# Fitting an antibody to ribosomal protein L6

This site on 50S ribosomal protein L6 poses a mixed chemical problem. Aromatic rings lie beside charged side chains and exposed loop backbone, so a binder has to cover greasy surface without stranding polar groups.

Target sequence: MVIGVTEGFTKKLQLVGVGYRAAVKGNVINLSLGFSHPVDHQLPAGITAECPTQTEIVLKGADKQVIGQVAADLRAYRRPEPYKGKGVRYADEVVRTKEAKKK

Starting antibody Fv: VH: QVQLVQSGAEVKKPGASVKVSCKASGYTFTDHWLHWVRQAPGQGLEWMGYIIPLAGITKYHQNFKDRVTMTRDTSISTAYMELSRLRSDDTAVYYCARASLDEDRGMVMEYWGQGTTVTVSS VL: DIVMSQSPSSLSASVGDRVTITCKSSQSLYNSNINRNVLAWYQQKPGKSPKLLIYWASTRESGVPDRFSGSGSGTDFTLTISSLQPEDFATYYCQQDYSDYTFGQGTKLEIK

Computed backbone of the complex, before any changes:
């Protein structure tokens, strides 16, 4: 996979919520998501992560499907709630309901 | 009303495997974490691990990590715990329990299944 | 693992008595990020699954009678039953979820 090796793929996530934060230690992502304790997520081989801020996670790797799955797994720890978007979301995800009109 | 209904009692020989099921009803299965906890006869409670059904993410206690597999089938709202290479000291009642995700309550085990007795004897 | 030690291992008491059960953890259970002591108490009657009584060390679960109360912080916690009733015959477990999940060994309460 020449493209995957040379260009790489990225996927970004955001944490929304008071006190929510992420940090990377080697191949483990530590998530503070308002639980009784943080959760540690083990990254699969070939995937790296960084946190440009405490509320942002950037995943990088050569395999787009694996990156997508890791991103989905991270989001699954706390899905965004529908009103304020509190939770773990994809950076390009629209989570707020803006449906102002209900009959 | 939240219910966790577990599979029936099992009798196994050393070296075999057992797979216990936990069928959830009364809530959206993928909205909560499920724990597995066991209790040997006359003993206390021992946490084995959890599964996050939405993505199938698991965490196992170190003592079981080599022998336990937790899975789920979201289409039938059912979680499974499989313990392999059984020993006589694995004789216990095995419980599934639903954890709260409410920030105001923490990750307490708020609803429990009825328990599944697994007996391992030669 | 965080070790949870309960005391006493068992006790006998009469209806109407005040009963106190203690739980000690091998390290502090105070989580400064949420400002809570992450300690819960469960009741287990013979042949039944555990039932949540108290969380955050002192908050009663909905439907739990007022006679049950929890207190303590850091490493030392107490469950108190202020006026023992016949239906309180059970084993009581403390449980931490500060780092993984560990239960105390249990305290068996027998009614005289």

All structures and binding outcomes here are computational predictions, with no assay behind them. Antibody residues are marked VH or VL, and unmarked residues are the target's. Numbering runs sequentially along each chain. Each round modifies the baseline, the best design so far.

## Round 1: VH p.Glu103Asp

In CDR-H3, VH Glu103 hydrogen-bonds to Tyr20, rests against Tyr20 and Gly34, and salt-bridges Lys86. Is a shorter acid likely to reinforce the interaction?

Result: No, it likely undermines it. Aspartate keeps the polar contacts and adds a bridge to Arg78, but loses the packing, which may explain the cost.

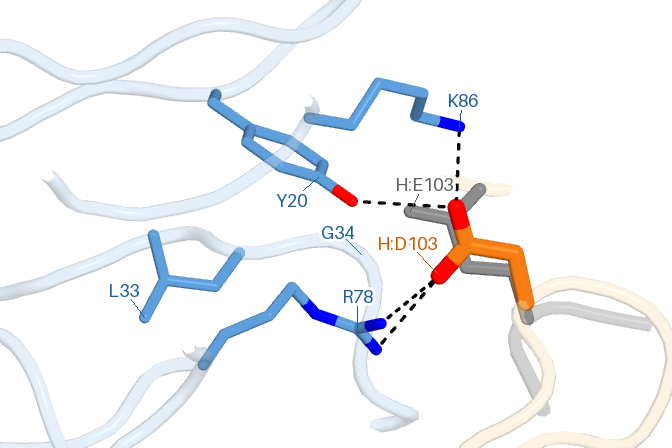
VH p.Glu103Asp near Tyr20, Arg78 and Lys86, with the old side chain gray, the new orange and target residues blue. Only one of the repeated predictions is pictured each time, with dashes for its possible hydrogen bonds; the text goes by what most predictions agree on, which may be fewer bonds.

## Round 2: VH p.Ile52Tyr

VH Ile52, in CDR-H2, leans on Tyr77. Is tyrosine predicted to improve on the baseline?

Result: No, it is a large predicted step backward. No reliable binding pose emerges, perhaps because the ring is too bulky here.

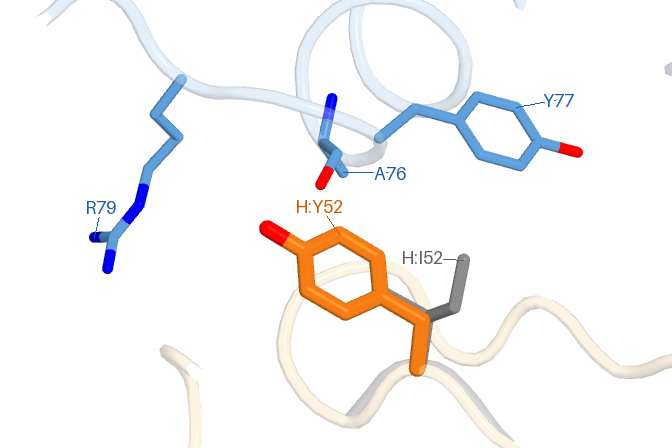
VH p.Ile52Tyr laid onto the earlier design's pose, near Ala76, Tyr77 and Arg79.

## Round 3: VH p.Met107Gln

VH Met107, in CDR-H3, touches Phe35 and makes a backbone hydrogen bond to Ser36. Is glutamine likely to harm binding?

Result: No, it is likely neutral. Glutamine still covers Phe35 and hydrogen-bonds to Ser36, apparently an even trade. Methionine stays.

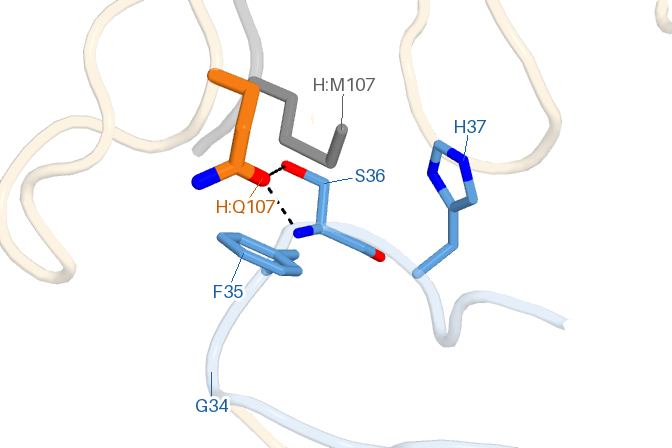
VH p.Met107Gln beside Phe35 and Ser36.

## Round 4: VH p.Leu54Glu

VH Leu54, in CDR-H2, lies against Ala76 and Arg79. Does glutamate make the binder less sticky?

Result: No, it is predicted to be about as sticky, and leucine stays. Glutamate keeps the packing and salt-bridges Arg79, a gain possibly offset by the cost of shedding water.

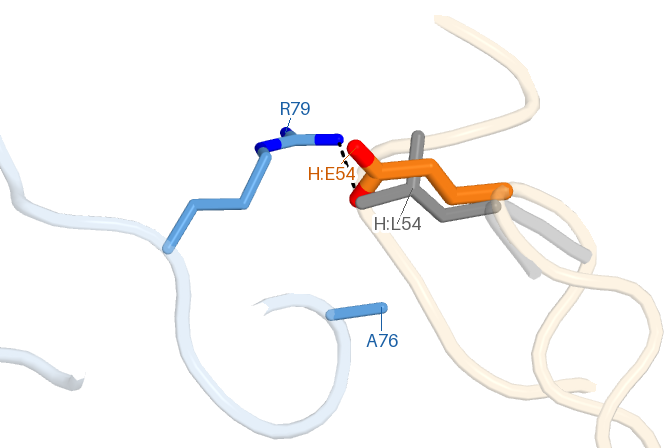
VH p.Leu54Glu beside Ala76 and Arg79.

## Round 5: VH p.Ala55Gly and VH p.Leu101Gln

VH Ala55 (CDR-H2) touches Asp73, while VH Leu101 (CDR-H3) meets Phe35 and makes a backbone hydrogen bond to Arg78. Does this variant lose or gain affinity?

Result: It loses much predicted affinity. The Arg78 bond survives, but packing fades at both positions, and VH Trp33 leaves Tyr77. Lost nonpolar contact is a plausible cause, though neither change is isolated.

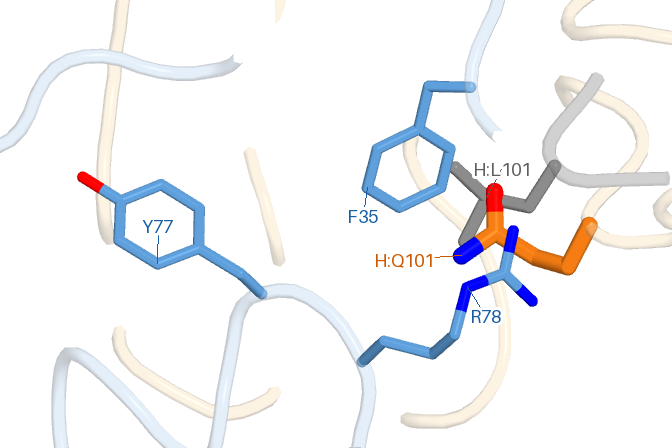
VH p.Leu101Gln near Phe35, Tyr77 and Arg78.

## Round 6: VH p.Ile57Phe

VH Ile57, in CDR-H2, sits against Asp73 and Tyr77. Does phenylalanine outperform the baseline?

Result: No, it is predicted to underperform badly. The complex has no trustworthy pose, suggesting again that a ring fits poorly against this helix.

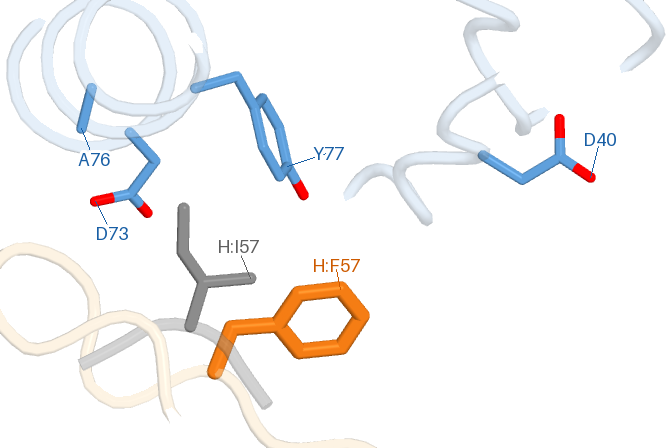
VH p.Ile57Phe near Asp73, Ala76 and Tyr77.

## Round 7: VL p.Ile34His

VL Ile34, in CDR-L1, only grazes Phe35 and Ser36. Is histidine likely to reinforce the interaction?

Result: Yes, it likely does, and it joins the baseline. Histidine packs against Gly34 and hydrogen-bonds to the backbone of Gly34 and Phe35. Isoleucine's side chain cannot make such bonds, which probably explains the gain.

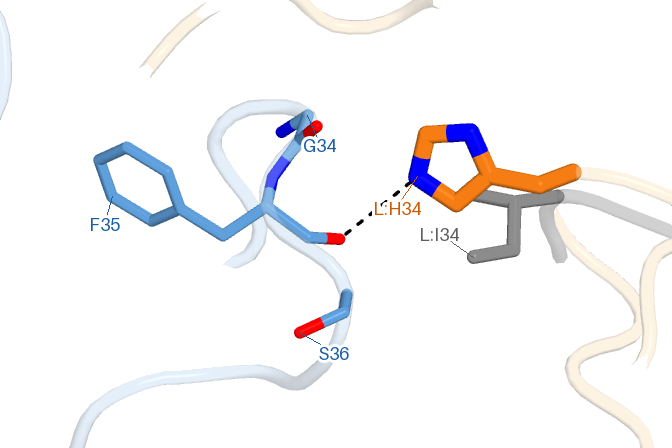
VL p.Ile34His beside Gly34, Phe35 and Ser36.

## Round 8: VH p.Leu101Met

VH Leu101 contacts Phe35, with a backbone hydrogen bond to Arg78. Is methionine predicted to improve on the baseline?

Result: Yes, it is a predicted improvement and is carried forward. Methionine keeps these contacts, and VL His34 now packs against Phe35 too. The flexible, unbranched chain may let the loops settle around that ring.

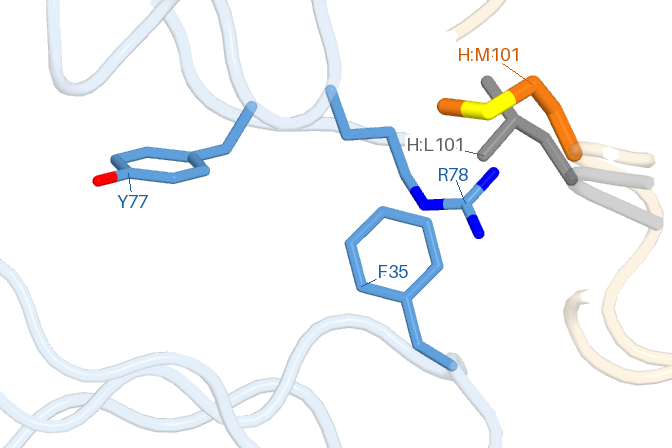
VH p.Leu101Met near Phe35, Tyr77 and Arg78.

## Round 9: VL p.Trp56His

VL Trp56, in CDR-L2, rests on Ser36. Is histidine likely to harm binding?

Result: Yes, it is likely harmful. Histidine finds no lasting target contact, presumably for lack of reach, and VL His34 loses its Phe35 packing.

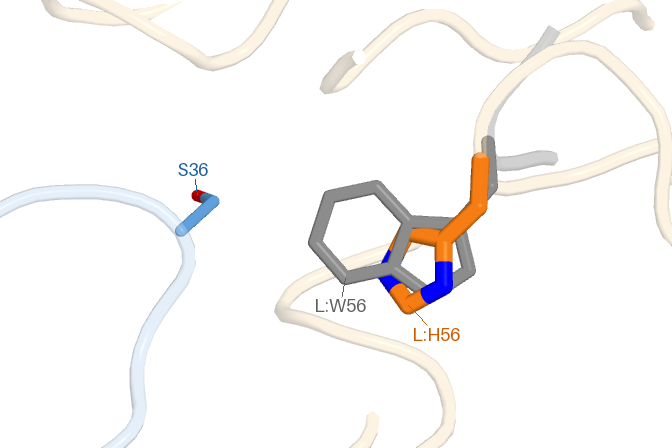
VL p.Trp56His near Ser36.

## Round 10: VH p.Glu103Asp

VH Glu103 still engages Tyr20, Gly34 and Lys86. Does aspartate make the current baseline less sticky?

Result: No, predicted stickiness is about equal, and glutamate stays. Aspartate again adds Arg78, but now retains the packing it lost in round 1. Tolerance for the shorter acid seems to depend on its surroundings.

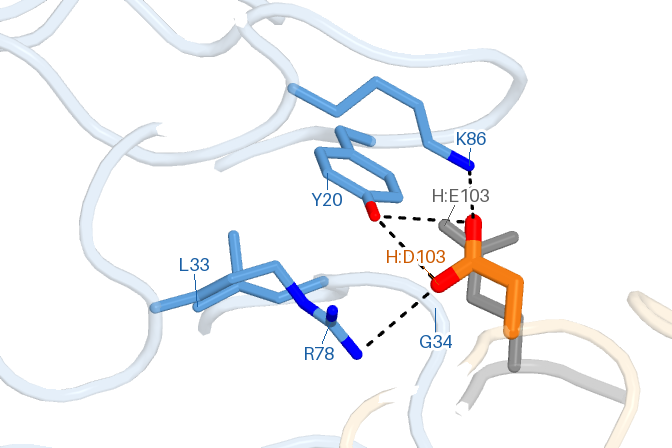
VH p.Glu103Asp among Tyr20, Gly34, Arg78 and Lys86.

## Round 11: VH p.Glu103Lys

The same glutamate bonds with Tyr20 and Lys86. With lysine there, does the binder lose or gain affinity?

Result: Predicted affinity falls sharply. Only the Gly34 packing remains, and Arg78 and Lys86 probably repel the new positive charge.

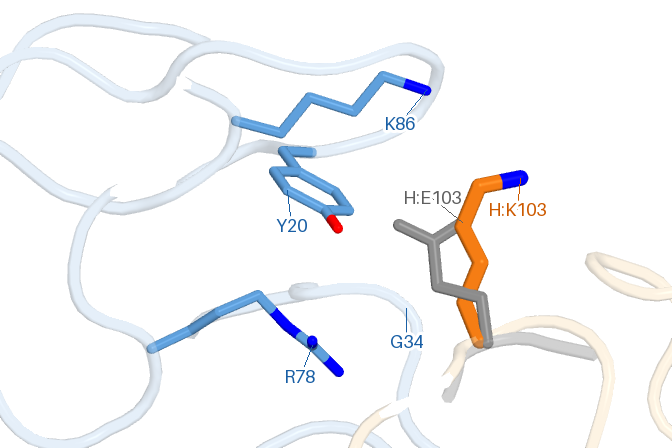
VH p.Glu103Lys among Tyr20, Gly34, Arg78 and Lys86.

## Round 12: VL p.Tyr98Arg

VL Tyr98, in CDR-L3, just brushes His37. Does arginine outperform the baseline?

Result: No, they are predicted to perform alike, so tyrosine stays. Arginine only skims Ser36 and His37, suggesting a peripheral position.

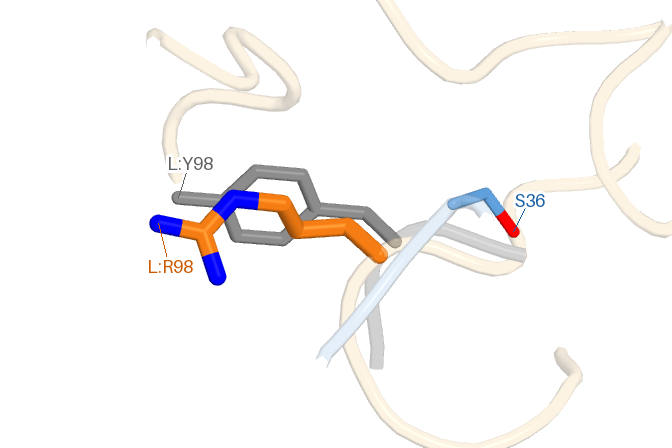
VL p.Tyr98Arg near Ser36.

## Round 13: VH p.Met107Gln

VH Met107 now touches Phe35 without its earlier Ser36 bond. Is glutamine likely to reinforce the interaction here?

Result: No, it likely leaves it as is. Glutamine holds Phe35 and restores the backbone hydrogen bond to Ser36, which apparently adds little. Methionine stays.

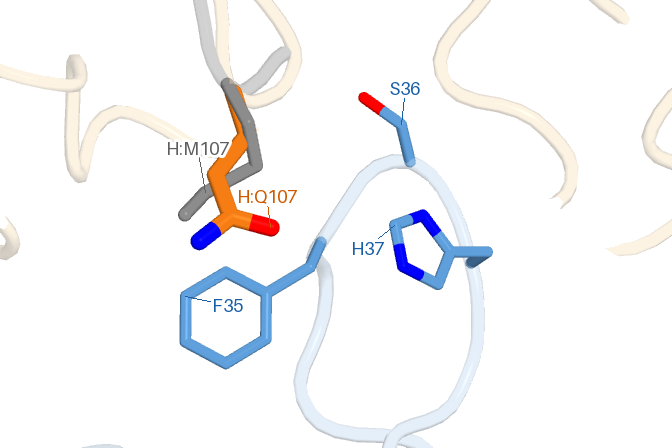
VH p.Met107Gln beside Phe35, Ser36 and His37.

## Round 14: VH p.Ile52Leu and VH p.Met107Tyr

VH Ile52 lies against Ala76 and Tyr77, and VH Met107 against Phe35. Is the paired change predicted to improve on the baseline?

Result: No, it is a large predicted setback. Both positions keep their partners and tyrosine adds His37, but VH Thr30 loses a hydrogen bond to Arg79 and VL His34 its Phe35 packing. These shifts do not clearly explain so large a drop or single out either change.

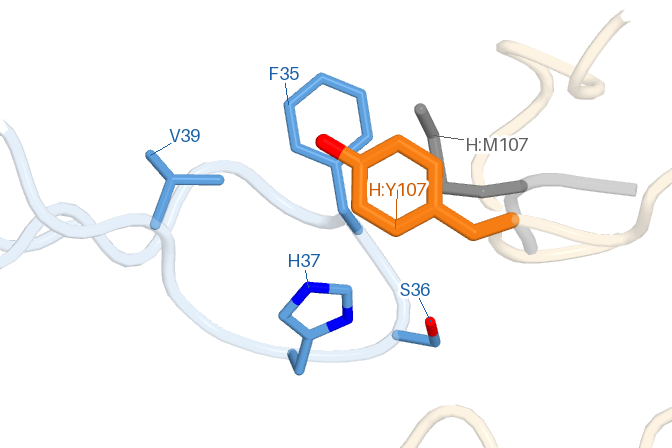
VH p.Met107Tyr near Phe35, His37 and Val39.

## Round 15: VH p.Met101Glu and VL p.His34Ile

VH Met101 meets Phe35 and Arg78, while VL His34 covers Gly34 and Phe35, bonding to the latter's backbone. Are these changes likely to harm binding?

Result: Yes, they are likely very harmful, leaving no dependable pose. The pair undoes round 7 and may also bury a charge beside Phe35, but each change's share is unknown.

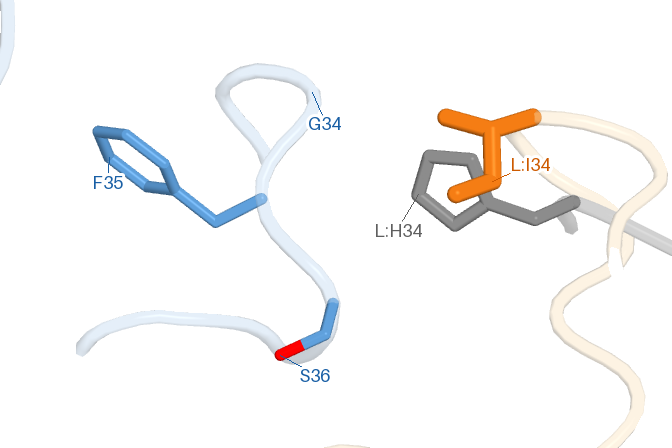
VL p.His34Ile near Gly34, Phe35 and Ser36.

## Round 16: VH p.Ala55Ser

VH Ala55 now makes only glancing contact with Asp73 and Ala76. Does serine make the binder less sticky?

Result: No, it is modelled as similarly sticky. Serine's contact is just as faint, so its hydroxyl seems to contribute little. Alanine stays.

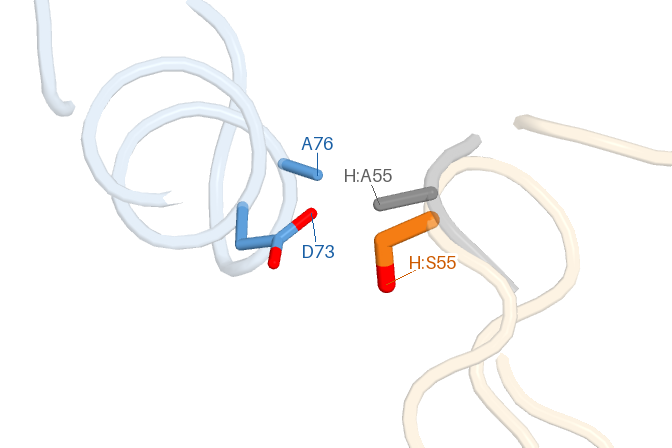
VH p.Ala55Ser near Asp73 and Ala76.

## Round 17: VH p.Trp33Ile and VH p.Glu103Ile

VH Trp33, in CDR-H1, spans Phe35 and Tyr77, and VH Glu103 engages Tyr20, Gly34 and Lys86. Does this variant lose or gain affinity?

Result: It loses a great deal of predicted affinity, and its pose is unresolved. Removing the broad ring, the charge or both could be responsible.

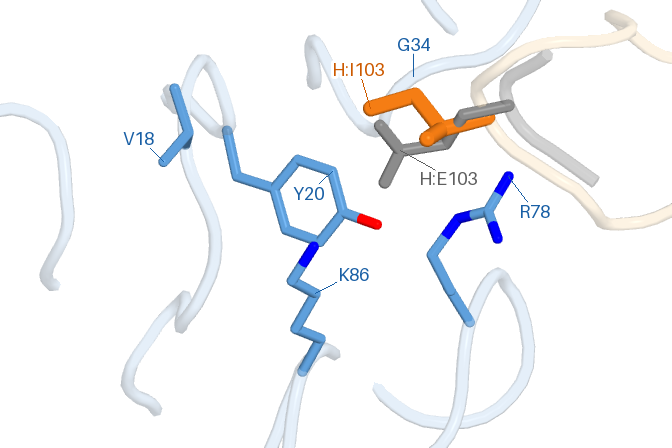
VH p.Glu103Ile near Tyr20, Arg78 and Lys86.

## Round 18: VH p.Thr30Asp and VL p.Asp97Leu

VH Thr30 (CDR-H1) hydrogen-bonds to Arg79. VL Asp97 (CDR-L3) bonds to Ser36 through both side chain and backbone. Does this variant outperform the baseline?

Result: Yes, it is predicted to outperform it, and both changes are kept. VH Asp30 scarcely reaches Arg79, and VL Leu97 retains only the backbone bond. The contacts do not explain the gain, and neither change can be credited alone.

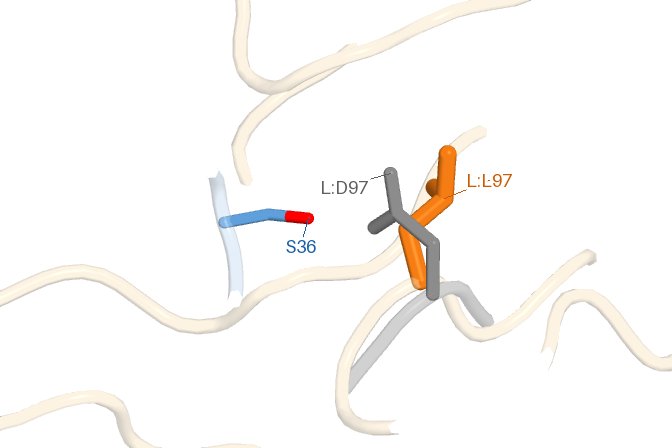
VL p.Asp97Leu beside Ser36.

## The resulting design

The best design carries VH p.Thr30Asp, VH p.Leu101Met, VL p.Ile34His and VL p.Asp97Leu. It is predicted to bind far better than the starting antibody, with a confidently modelled interface.

Final sequence: VH: QVQLVQSGAEVKKPGASVKVSCKASGYTFDDHWLHWVRQAPGQGLEWMGYIIPLAGITKYHQNFKDRVTMTRDTSISTAYMELSRLRSDDTAVYYCARASMDEDRGMVMEYWGQGTTVTVSS VL: DIVMSQSPSSLSASVGDRVTITCKSSQSLYNSNHNRNVLAWYQQKPGKSPKLLIYWASTRESGVPDRFSGSGSGTDFTLTISSLQPEDFATYYCQQLYSDYTFGQGTKLEIK

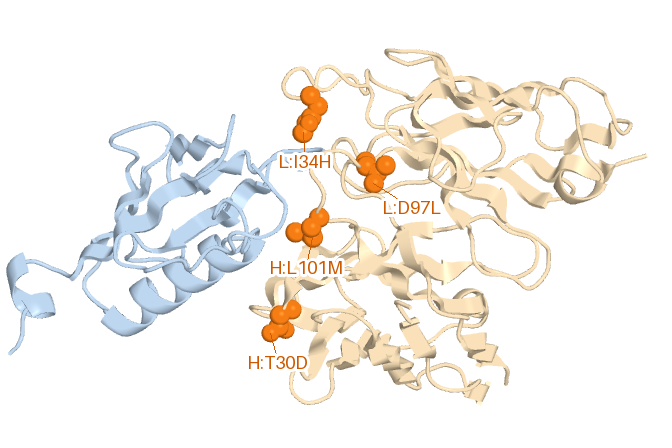
The final complex, with the target pale blue, the binder pale orange and changed side chains as orange spheres.

## What this target wants

The predictions favor nonpolar cover for Phe35 and Tyr77. VH Trp33 spans both rings, while flexible VH Met101 and VH Met107 flank Phe35, with glutamine an equal substitute for VH Met107. Aliphatic VH Ile52 and VH Ile57 suit the helix around Tyr77.

Around that core, they favor an acid at VH 103 facing Tyr20 and Lys86, and histidine at VL 34 bonding to the backbone of Gly34 and Phe35. The large ring of VL Trp56 reaches Ser36. VH Asp31 pairs with Arg79 and VL Tyr101 with His37, though neither is varied here.

The predictions argue against aromatic rings at VH 52 or VH 57, a positive charge at VH 103 and a smaller ring at VL 56. Polar residues at VH 101 and loss of VH Trp33 also look risky, although that evidence comes only from paired changes. An added salt bridge or hydrogen bond is not by itself enough to raise predicted affinity.